# Fitting a helical minibinder to a short-chain dehydrogenase

The site on this short-chain dehydrogenase from Cytophagales posed a mixed chemical problem. Built largely from loops, it placed leucines, a methionine and a tyrosine beside serine hydroxyls, acidic groups and bare glycine backbone. A binder had to cover nonpolar surface while accommodating polar groups that would otherwise bond to water.

Target sequence: MNNSLIIVGAGNGFSMAVARKFGSHGFKVGLISRSPDTLTRLCKELAAEGIDAYWSAADAGDSIRLASALSKLKTEMGGVSVLHYNAANIKMLDILEETPESLAEDFRINIAHAVLSVQLLHQELKTSKGAVLLTGGGLSAYPLSSLGSLSIGKAGLRSLAIMLHERLAEEGIFVGVITVGGLIAPESPTHSPEILAEKLWLFYKSRSKSELIS

Starting binder sequence: NPAKREVTREYDRRIRALIADWRAAGGEGNPELEEALYDAVIQLAQEVVARMYQIDAEDRRRRGQ

The predicted pose of the binder on its target:
């Protein structure tokens, strides 16, 4: 079995803690984000910790670049068993100030390209009996009109997790969303990146439900 | 649930006020003020979620669930 994780929307904090957690269990780790400089530094850190790390630069809102990045990492890593979709556009705009165009662009990053990523990796995930892990948030259940587009995005990811959990179960693919209910901060006793990464790892191992509320 | 509606109204009001103050201070196009706004708004949004979870948990205890 090829243990390999791709993180879409990789950066410091939570996604690096996830990379370290899975890497400590023998996973190859592939990172996708916009900045080659950031990706190079993060992969160097992982390599210094003995983790086999790869990267490809792409804006998660650019479907062509994202597809290319996923294809490249799939080839370099010899397959993909886990997809962690961590990308989001966090926008501070009241829902009544939104335009249809702005909402559609946010929807692309927050929801549609999670679907695209699953579609592009579907055969890999099926072959590996793998998993899709989505980073959600409590605005899914408790939306705020002052954060309209973000609230919609988190709700969409929760719906996506529920649908795909059921739709992909008989193919041996686990799908789940971790619904983060507190501020992620290094000093947090409940929501440090490391605590959340441990919870995500255990969630992945259990494979039992579509949503983990943290 | 009236308690949840009040939490929603309180925090939406505070977030809108925070954004208004940030704009009045010339925050648009100022990276330091944009980052400060982002951090403050995310903190308030997470407080909402925490309070909503508490309300749900208390409601379940009162109903014996």
């Amino acid at each position: 079995m090829n243990n390999s994780l791709i993180i879409v929307g990789a950066g410091n904090g939570f996604s690096m803690a996830v990379a370290r957690k899975f890497g400590s269990h023998g996973f190859k780790v592939g990172l996708i984000s916009r900045s080659p400089d950031t990706l190079t530094r993060l992969c160097k850190e992982l390599a210094a910790e003995g983790i086999d790390a790869y990267w490809s630069a792409a804006d998660a809102g650019d479907s062509i670049r994202l597809a290319s990045a996923l294809s490249k990492l799939k080839t370099e890593m010899g397959g993909v068993s886990v997809l962690h979709y961590n990308a989001a556009n966090i926008k501070m705009l009241d829902i009544l100030e939104e335009t249809p165009e702005s909402l559609a662009e946010d929807f692309r990053i927050n929801i549609a390209h999670a679907v695209l990523s699953v579609q592009l990796l579907h055969q890999e995930l099926k072959t590996s009996k793998g998993a899709v892990l989505l980073t959600g948030g409590g605005l899914s259940a408790y939306p705020l009109s002052s954060l309209g587009s973000l609230s919609i995005g988190k709700a969409g990811l929760r719906s996506l997790a529920i649908m795909l959990h059921e739709r992909l179960a008989e193919e041996g693919i686990f799908v789940g969303v971790i619904t983060v209910g507190g501020l992620i901060a290094p000093e947090s006793p409940t929501h440090s990146p490391e605590i959340l990464a441990e919870k995500l790892w255990l969630f992945y191992k259990s494979r039992s439900k579509s949503e983990l509320i943290s | 649930n009236p308690a949840k509606r009040e939490v929603t109204r309180e925090y939406d009001r505070r977030i809108r006020a925070l954004i208004a103050d940030w704009r009045a201070a010339g925050g648009e196009g100022n990276p330091e003020l944009e980052e400060a706004l982002y951090d403050a708004v995310i903190q308030l949004a997470q407080e909402v979620v925490a309070r909503m979870y508490q309300i749900d948990a208390e409601d379940r205890r009162r109903r014996g669930q």

All structures and binding changes described here were computed, and none was checked by experiment.

The binder had 65 residues, so every residue numbered 90 or above belongs to the target. On the binder's first helix, D12 hydrogen-bonded to target S145 and S146, while R16 and R23 formed salt bridges with D94 and E97. The second helix lay across target M92, Y142, L144 and the loop from G181 to L183. This binder was the first working design.

## Round 1: V41W and Q46L

Replacing V41 with tryptophan and Q46 with leucine was predicted to impair binding. V41 had rested against target M92 and L147, and Q46 had hydrogen-bonded to the G182 backbone. The variant could not be placed reliably, so crowding by tryptophan and loss of the amide's bond remained only possible explanations. Neither replacement was kept.

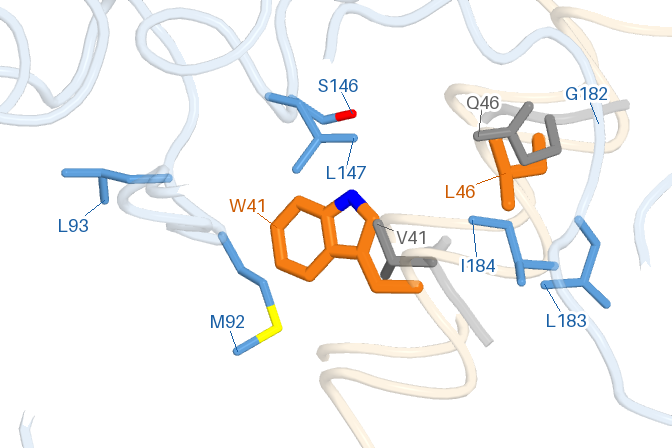
Binder replacements V41W and Q46L, with old side chains gray, new ones orange, and target residues including M92, L147, G182 and L183 blue. Dashes in these pictures mark polar contacts in a single prediction; only those that persist from model to model count as bonds in the text.

## Round 2: D12G and V49I

With D12G and V49I, computed binding went down. Glycine had no side chain to reproduce the bonds from D12 to target S145 and S146, and it tends to loosen helices. Isoleucine added bulk where V49 had met G138 and G181. No dependable model of the complex emerged to separate these effects, and the pair was dropped.

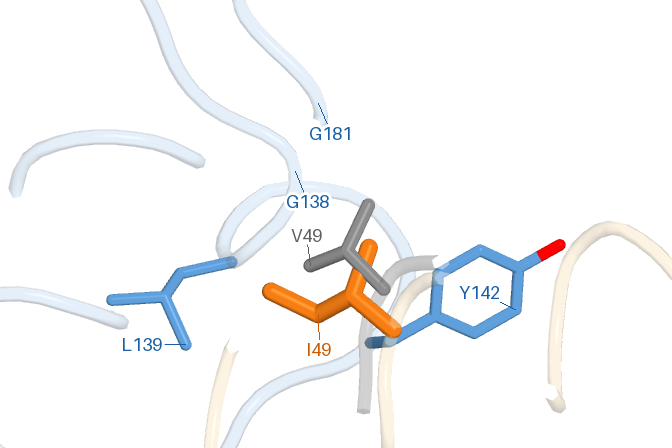
V49I beside target G138, L139, Y142 and G181.

## Round 3: A50F and Y53N

Predicted affinity stayed about level after A50F and Y53N. A50 had only grazed target G181, whereas Y53 had leaned on Y142 and I213. Neither new side chain held a lasting contact, and the contacts did not explain why losing the tyrosine was tolerated. The working design stood.

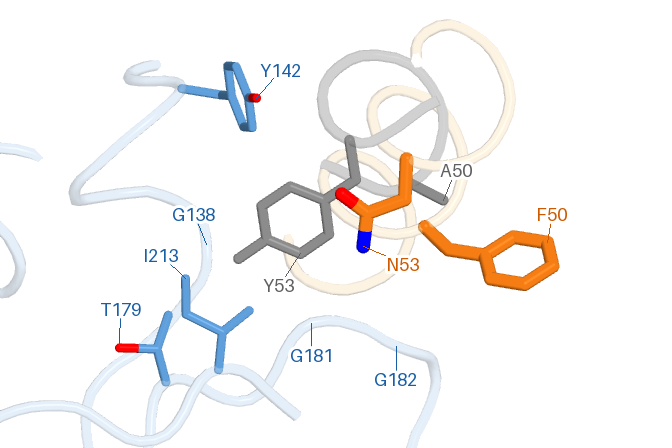
A50F and Y53N near target Y142, G181 and I213.

## Round 4: D12N and Q43K

The combination of D12N and Q43K was predicted to improve binding, and it became the working design. N12 preserved the hydrogen bonds to target S145 and S146 and added packing against S146, while K43 lay on L183 as glutamine had. Elsewhere, binder I42 reached I90 and Y53 reached G181, though Q46 lost its bond to G182. Both replacements made the binder's net charge more positive, which may have suited a site bearing D94 and E97, but neither was tested alone.

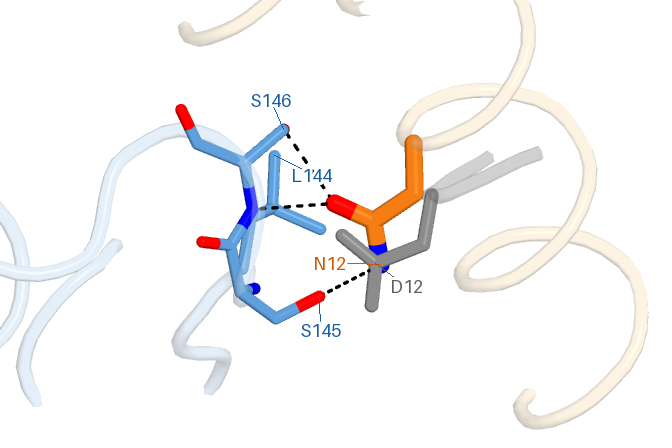
D12N with target L144, S145 and S146.

## Round 5: V48F

V48F increased predicted affinity by a wide margin and was carried forward. Valine had touched only target L144, whereas phenylalanine spanned L139, Y142 and L144. Binder D56 also settled against Y142. The ring probably filled a nonpolar recess that valine was too short to cover.

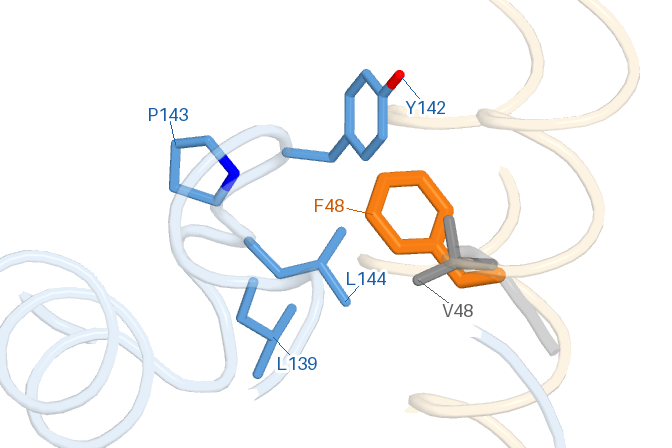
V48F among target L139, Y142, P143 and L144.

## Round 6: K4P and V49L

Together, K4P and V49L were computed to be roughly neutral. K4 had scarcely reached target Y142, and proline made no stable contact. L49 added Y142 to the neighbors valine had, but binder F48 lost L139, so one contact may simply have been traded for another. The pair was not adopted.

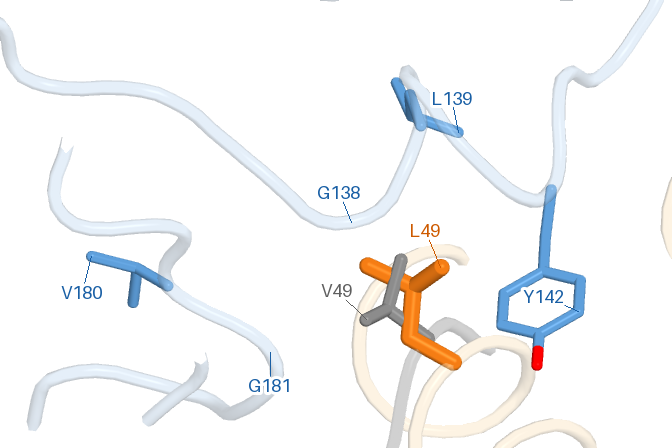
V49L beside target G138, L139, Y142 and G181.

## Round 7: K4M and Q46F

Computed binding hardly moved with K4M and Q46F. Position 4 stayed at the fringe. Q46, which in the working design bonded to the backbone of target I184, gave way to a ring lying on V180, G182 and L183. The lost bond, along with lost packing of binder K43 on L183 and D56 on Y142, may have offset the added nonpolar contact. The working design was unchanged.

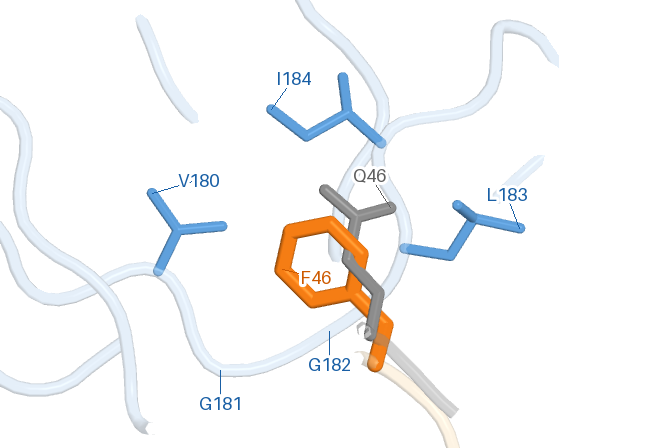
Q46F along the target segment from V180 to I184.

## Round 8: N12F and M52H

N12F with M52H was computed to be strongly unfavorable and was discarded. H52 met target Y142 as methionine had. F12 still touched L144 but gave up the hydrogen bonds to S145 and S146. Binder I15 also left S146 and L147, and R16 lost its salt bridge to D94. New contacts from binder Y11 to L144 and S146 apparently could not compensate. The disruption pointed toward N12F, although a cost from histidine could not be excluded.

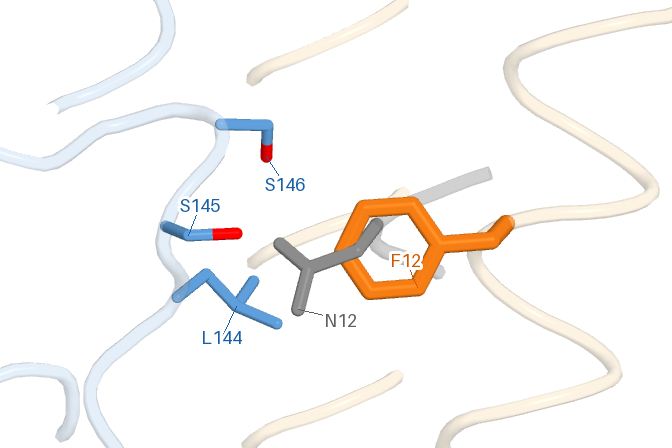
N12F with target L144, S145 and S146.

## Round 9: Y38F and A50H

Y38F and A50H left predicted affinity essentially unchanged and were not retained. F38 covered target I90 and M92 just as tyrosine had, suggesting that the ring mattered more than the hydroxyl. H50, like alanine, only brushed G181 and G182.

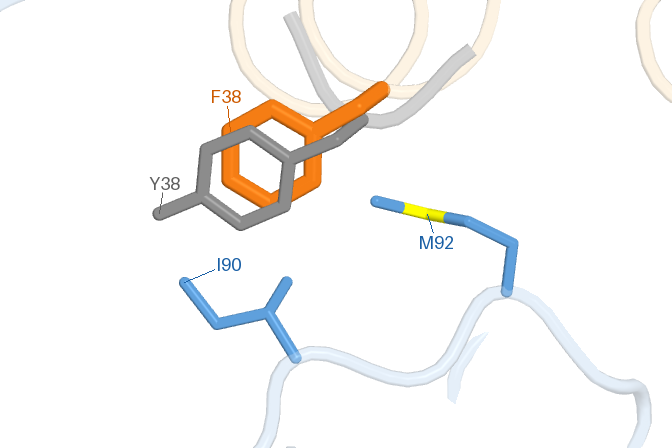
Y38F beside target I90 and M92.

## Round 10: I15Y and I19Y

Predicted affinity decreased with I15Y and I19Y. Y15 kept target S146 but lost L147, and Y19 no longer held M92. Binder N12 also lost its contact with L144 and its bonds to S145. The larger rings probably fitted poorly and shifted the first helix, and both isoleucines stayed.

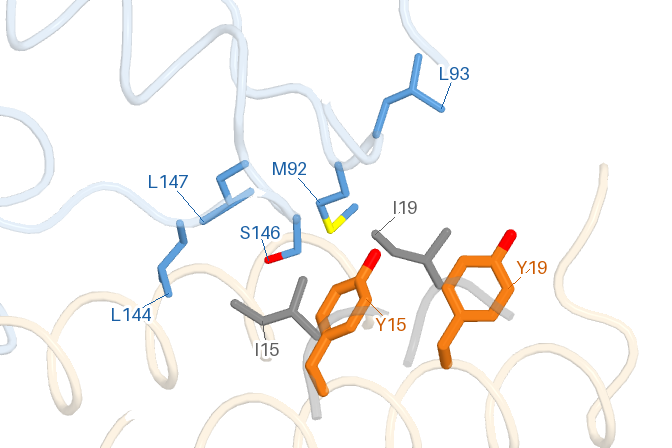
I15Y and I19Y near target M92, L144, S146 and L147.

## Round 11: K4E and F48I

Computed binding went down sharply with K4E and F48I, and neither was kept. E4 remained marginal, like lysine. I48 reached only target L144, giving up L139 and Y142, and binder D56 no longer packed against Y142. This resembled the earlier valine and suggested that losing the ring was the main cost, though the charge reversal may have contributed.

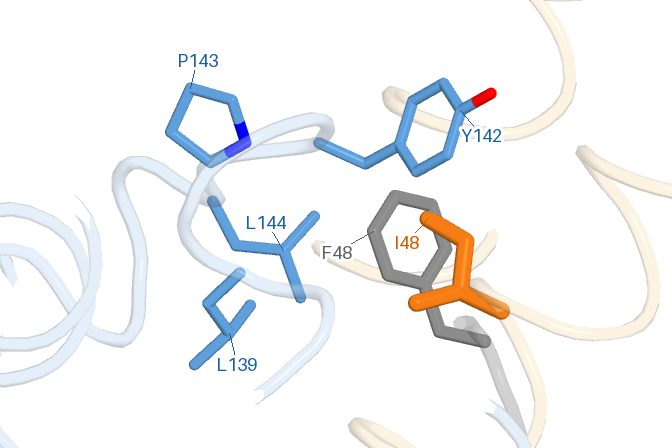
F48I among target L139, Y142, P143 and L144.

## Round 12: N12D and I15L

Pairing N12D with I15L was predicted to impair binding. Aspartate still bonded to both target serines but lost the S145 backbone bond and the packing on S146. L15 kept isoleucine's partners, S146 and L147, while binder Y38 slipped off M92. The result was consistent with a preference for the neutral amide at position 12, without isolating it. The pair was set aside.

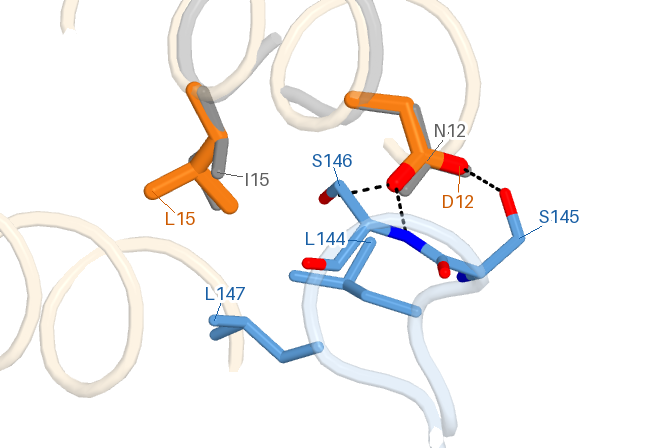
N12D and I15L along the target loop from L144 to L147.

## Round 13: A45I and Q46F

Computed binding went up with A45I and Q46F, and both entered the working design. Alanine had hardly reached target L147, whereas I45 nestled against L139 and L147. F46 exchanged the I184 backbone bond for coverage of V180 through L183. Binder I42 lost I90, and K43 lost L183. Because Q46F had been neutral alongside K4M, the added nonpolar bulk at position 45 seemed the likelier source of the gain, alone or in cooperation with F46.

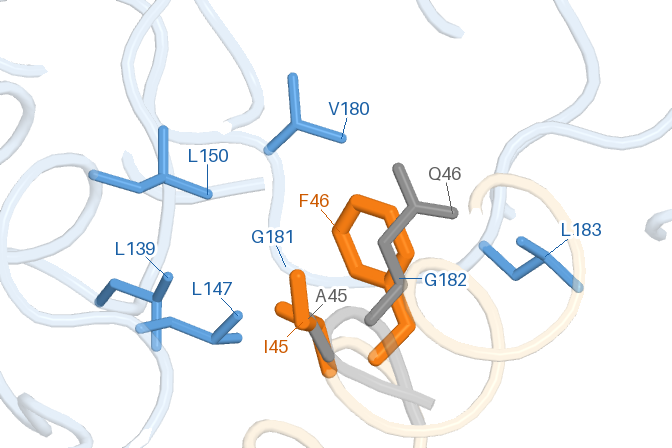
A45I and Q46F with target L139, L147 and V180 through L183.

## Round 14: F48W

F48W was computed to be unfavorable, so phenylalanine stayed. Tryptophan retained target Y142 and L144 and gained a hydrogen bond to the Y142 backbone, but it lost L139. Fit within this recess appeared to matter more than size or an added polar bond.

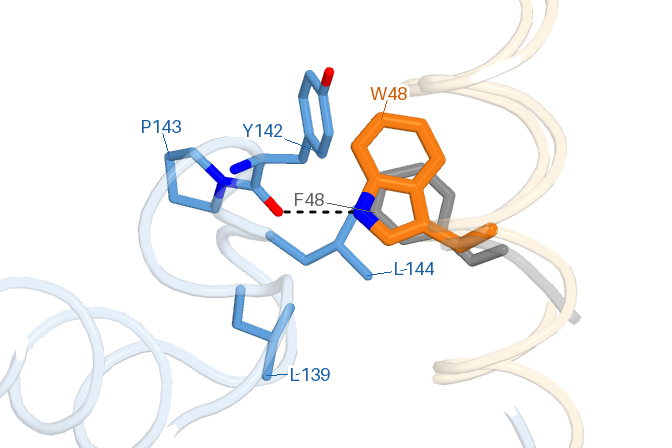
F48W among target L139, Y142, P143 and L144.

## Round 15: I15S and R16V

Predicted affinity decreased steeply with I15S and R16V, which were rejected. S15 hydrogen-bonded to target S146 in place of isoleucine's packing on S146 and L147. V16 kept none of arginine's contacts with D94, S145 and S146. The salt bridge from binder R23 to E97 also broke, N12 left L144, and Y38 left M92, although Y11 gained L144 and I42 regained I90. Shortening both side chains probably loosened the first helix's hold, but their shares could not be separated.

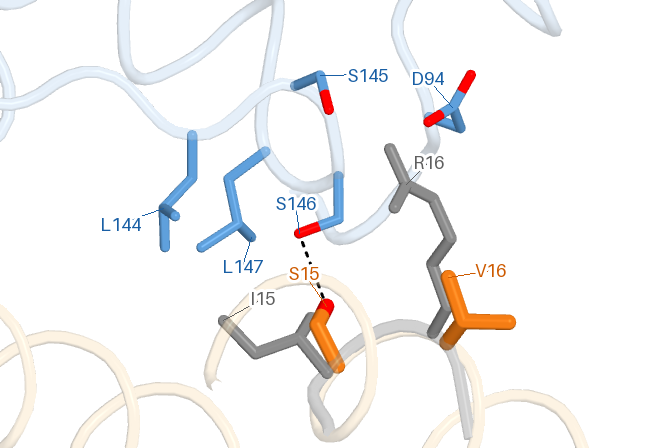
I15S and R16V near target D94, S145, S146 and L147.

## The resulting design

The best design came from round 13 and carried D12N, Q43K, A45I, Q46F and V48F. Its predicted binding was far better than that of the starting binder, and its interface was modelled with confidence.

Final binder sequence: NPAKREVTREYNRRIRALIADWRAAGGEGNPELEEALYDAVIKLIFEFVARMYQIDAEDRRRRGQ

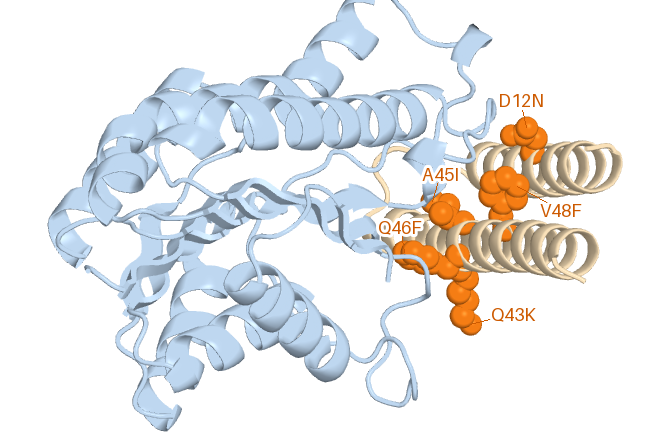
The whole final complex, with the target pale blue, the binder pale orange, and side chains that differ from the start as orange spheres.

## What this target wants from a binder

On the first helix, the predictions favored a small hydrogen-bonding side chain at position 12, probably best as asparagine, facing target S145 and S146. They also favored isoleucines at 15 and 19 against L147 and M92, and arginines at 16 and 23 opposite D94 and E97. Variants with glycine or phenylalanine at 12, tyrosines at 15 and 19, or short side chains at 15 and 16 all lost predicted affinity, though each involved paired replacements.

On the second helix, the predictions favored nonpolar side chains sized to the surface. The clearest case was phenylalanine at 48, spanning target L139, Y142 and L144, where valine and isoleucine fell short and tryptophan missed L139. Isoleucine at 45 together with phenylalanine at 46 extended coverage over L147 and the stretch from V180 to L183. Either tyrosine or phenylalanine served at 38, while positions 4 and 50 offered little contact. Overall, the predictions favored filling the nonpolar surface under the second helix while avoiding changes that disturbed the first helix's hydrogen bonds and salt bridges.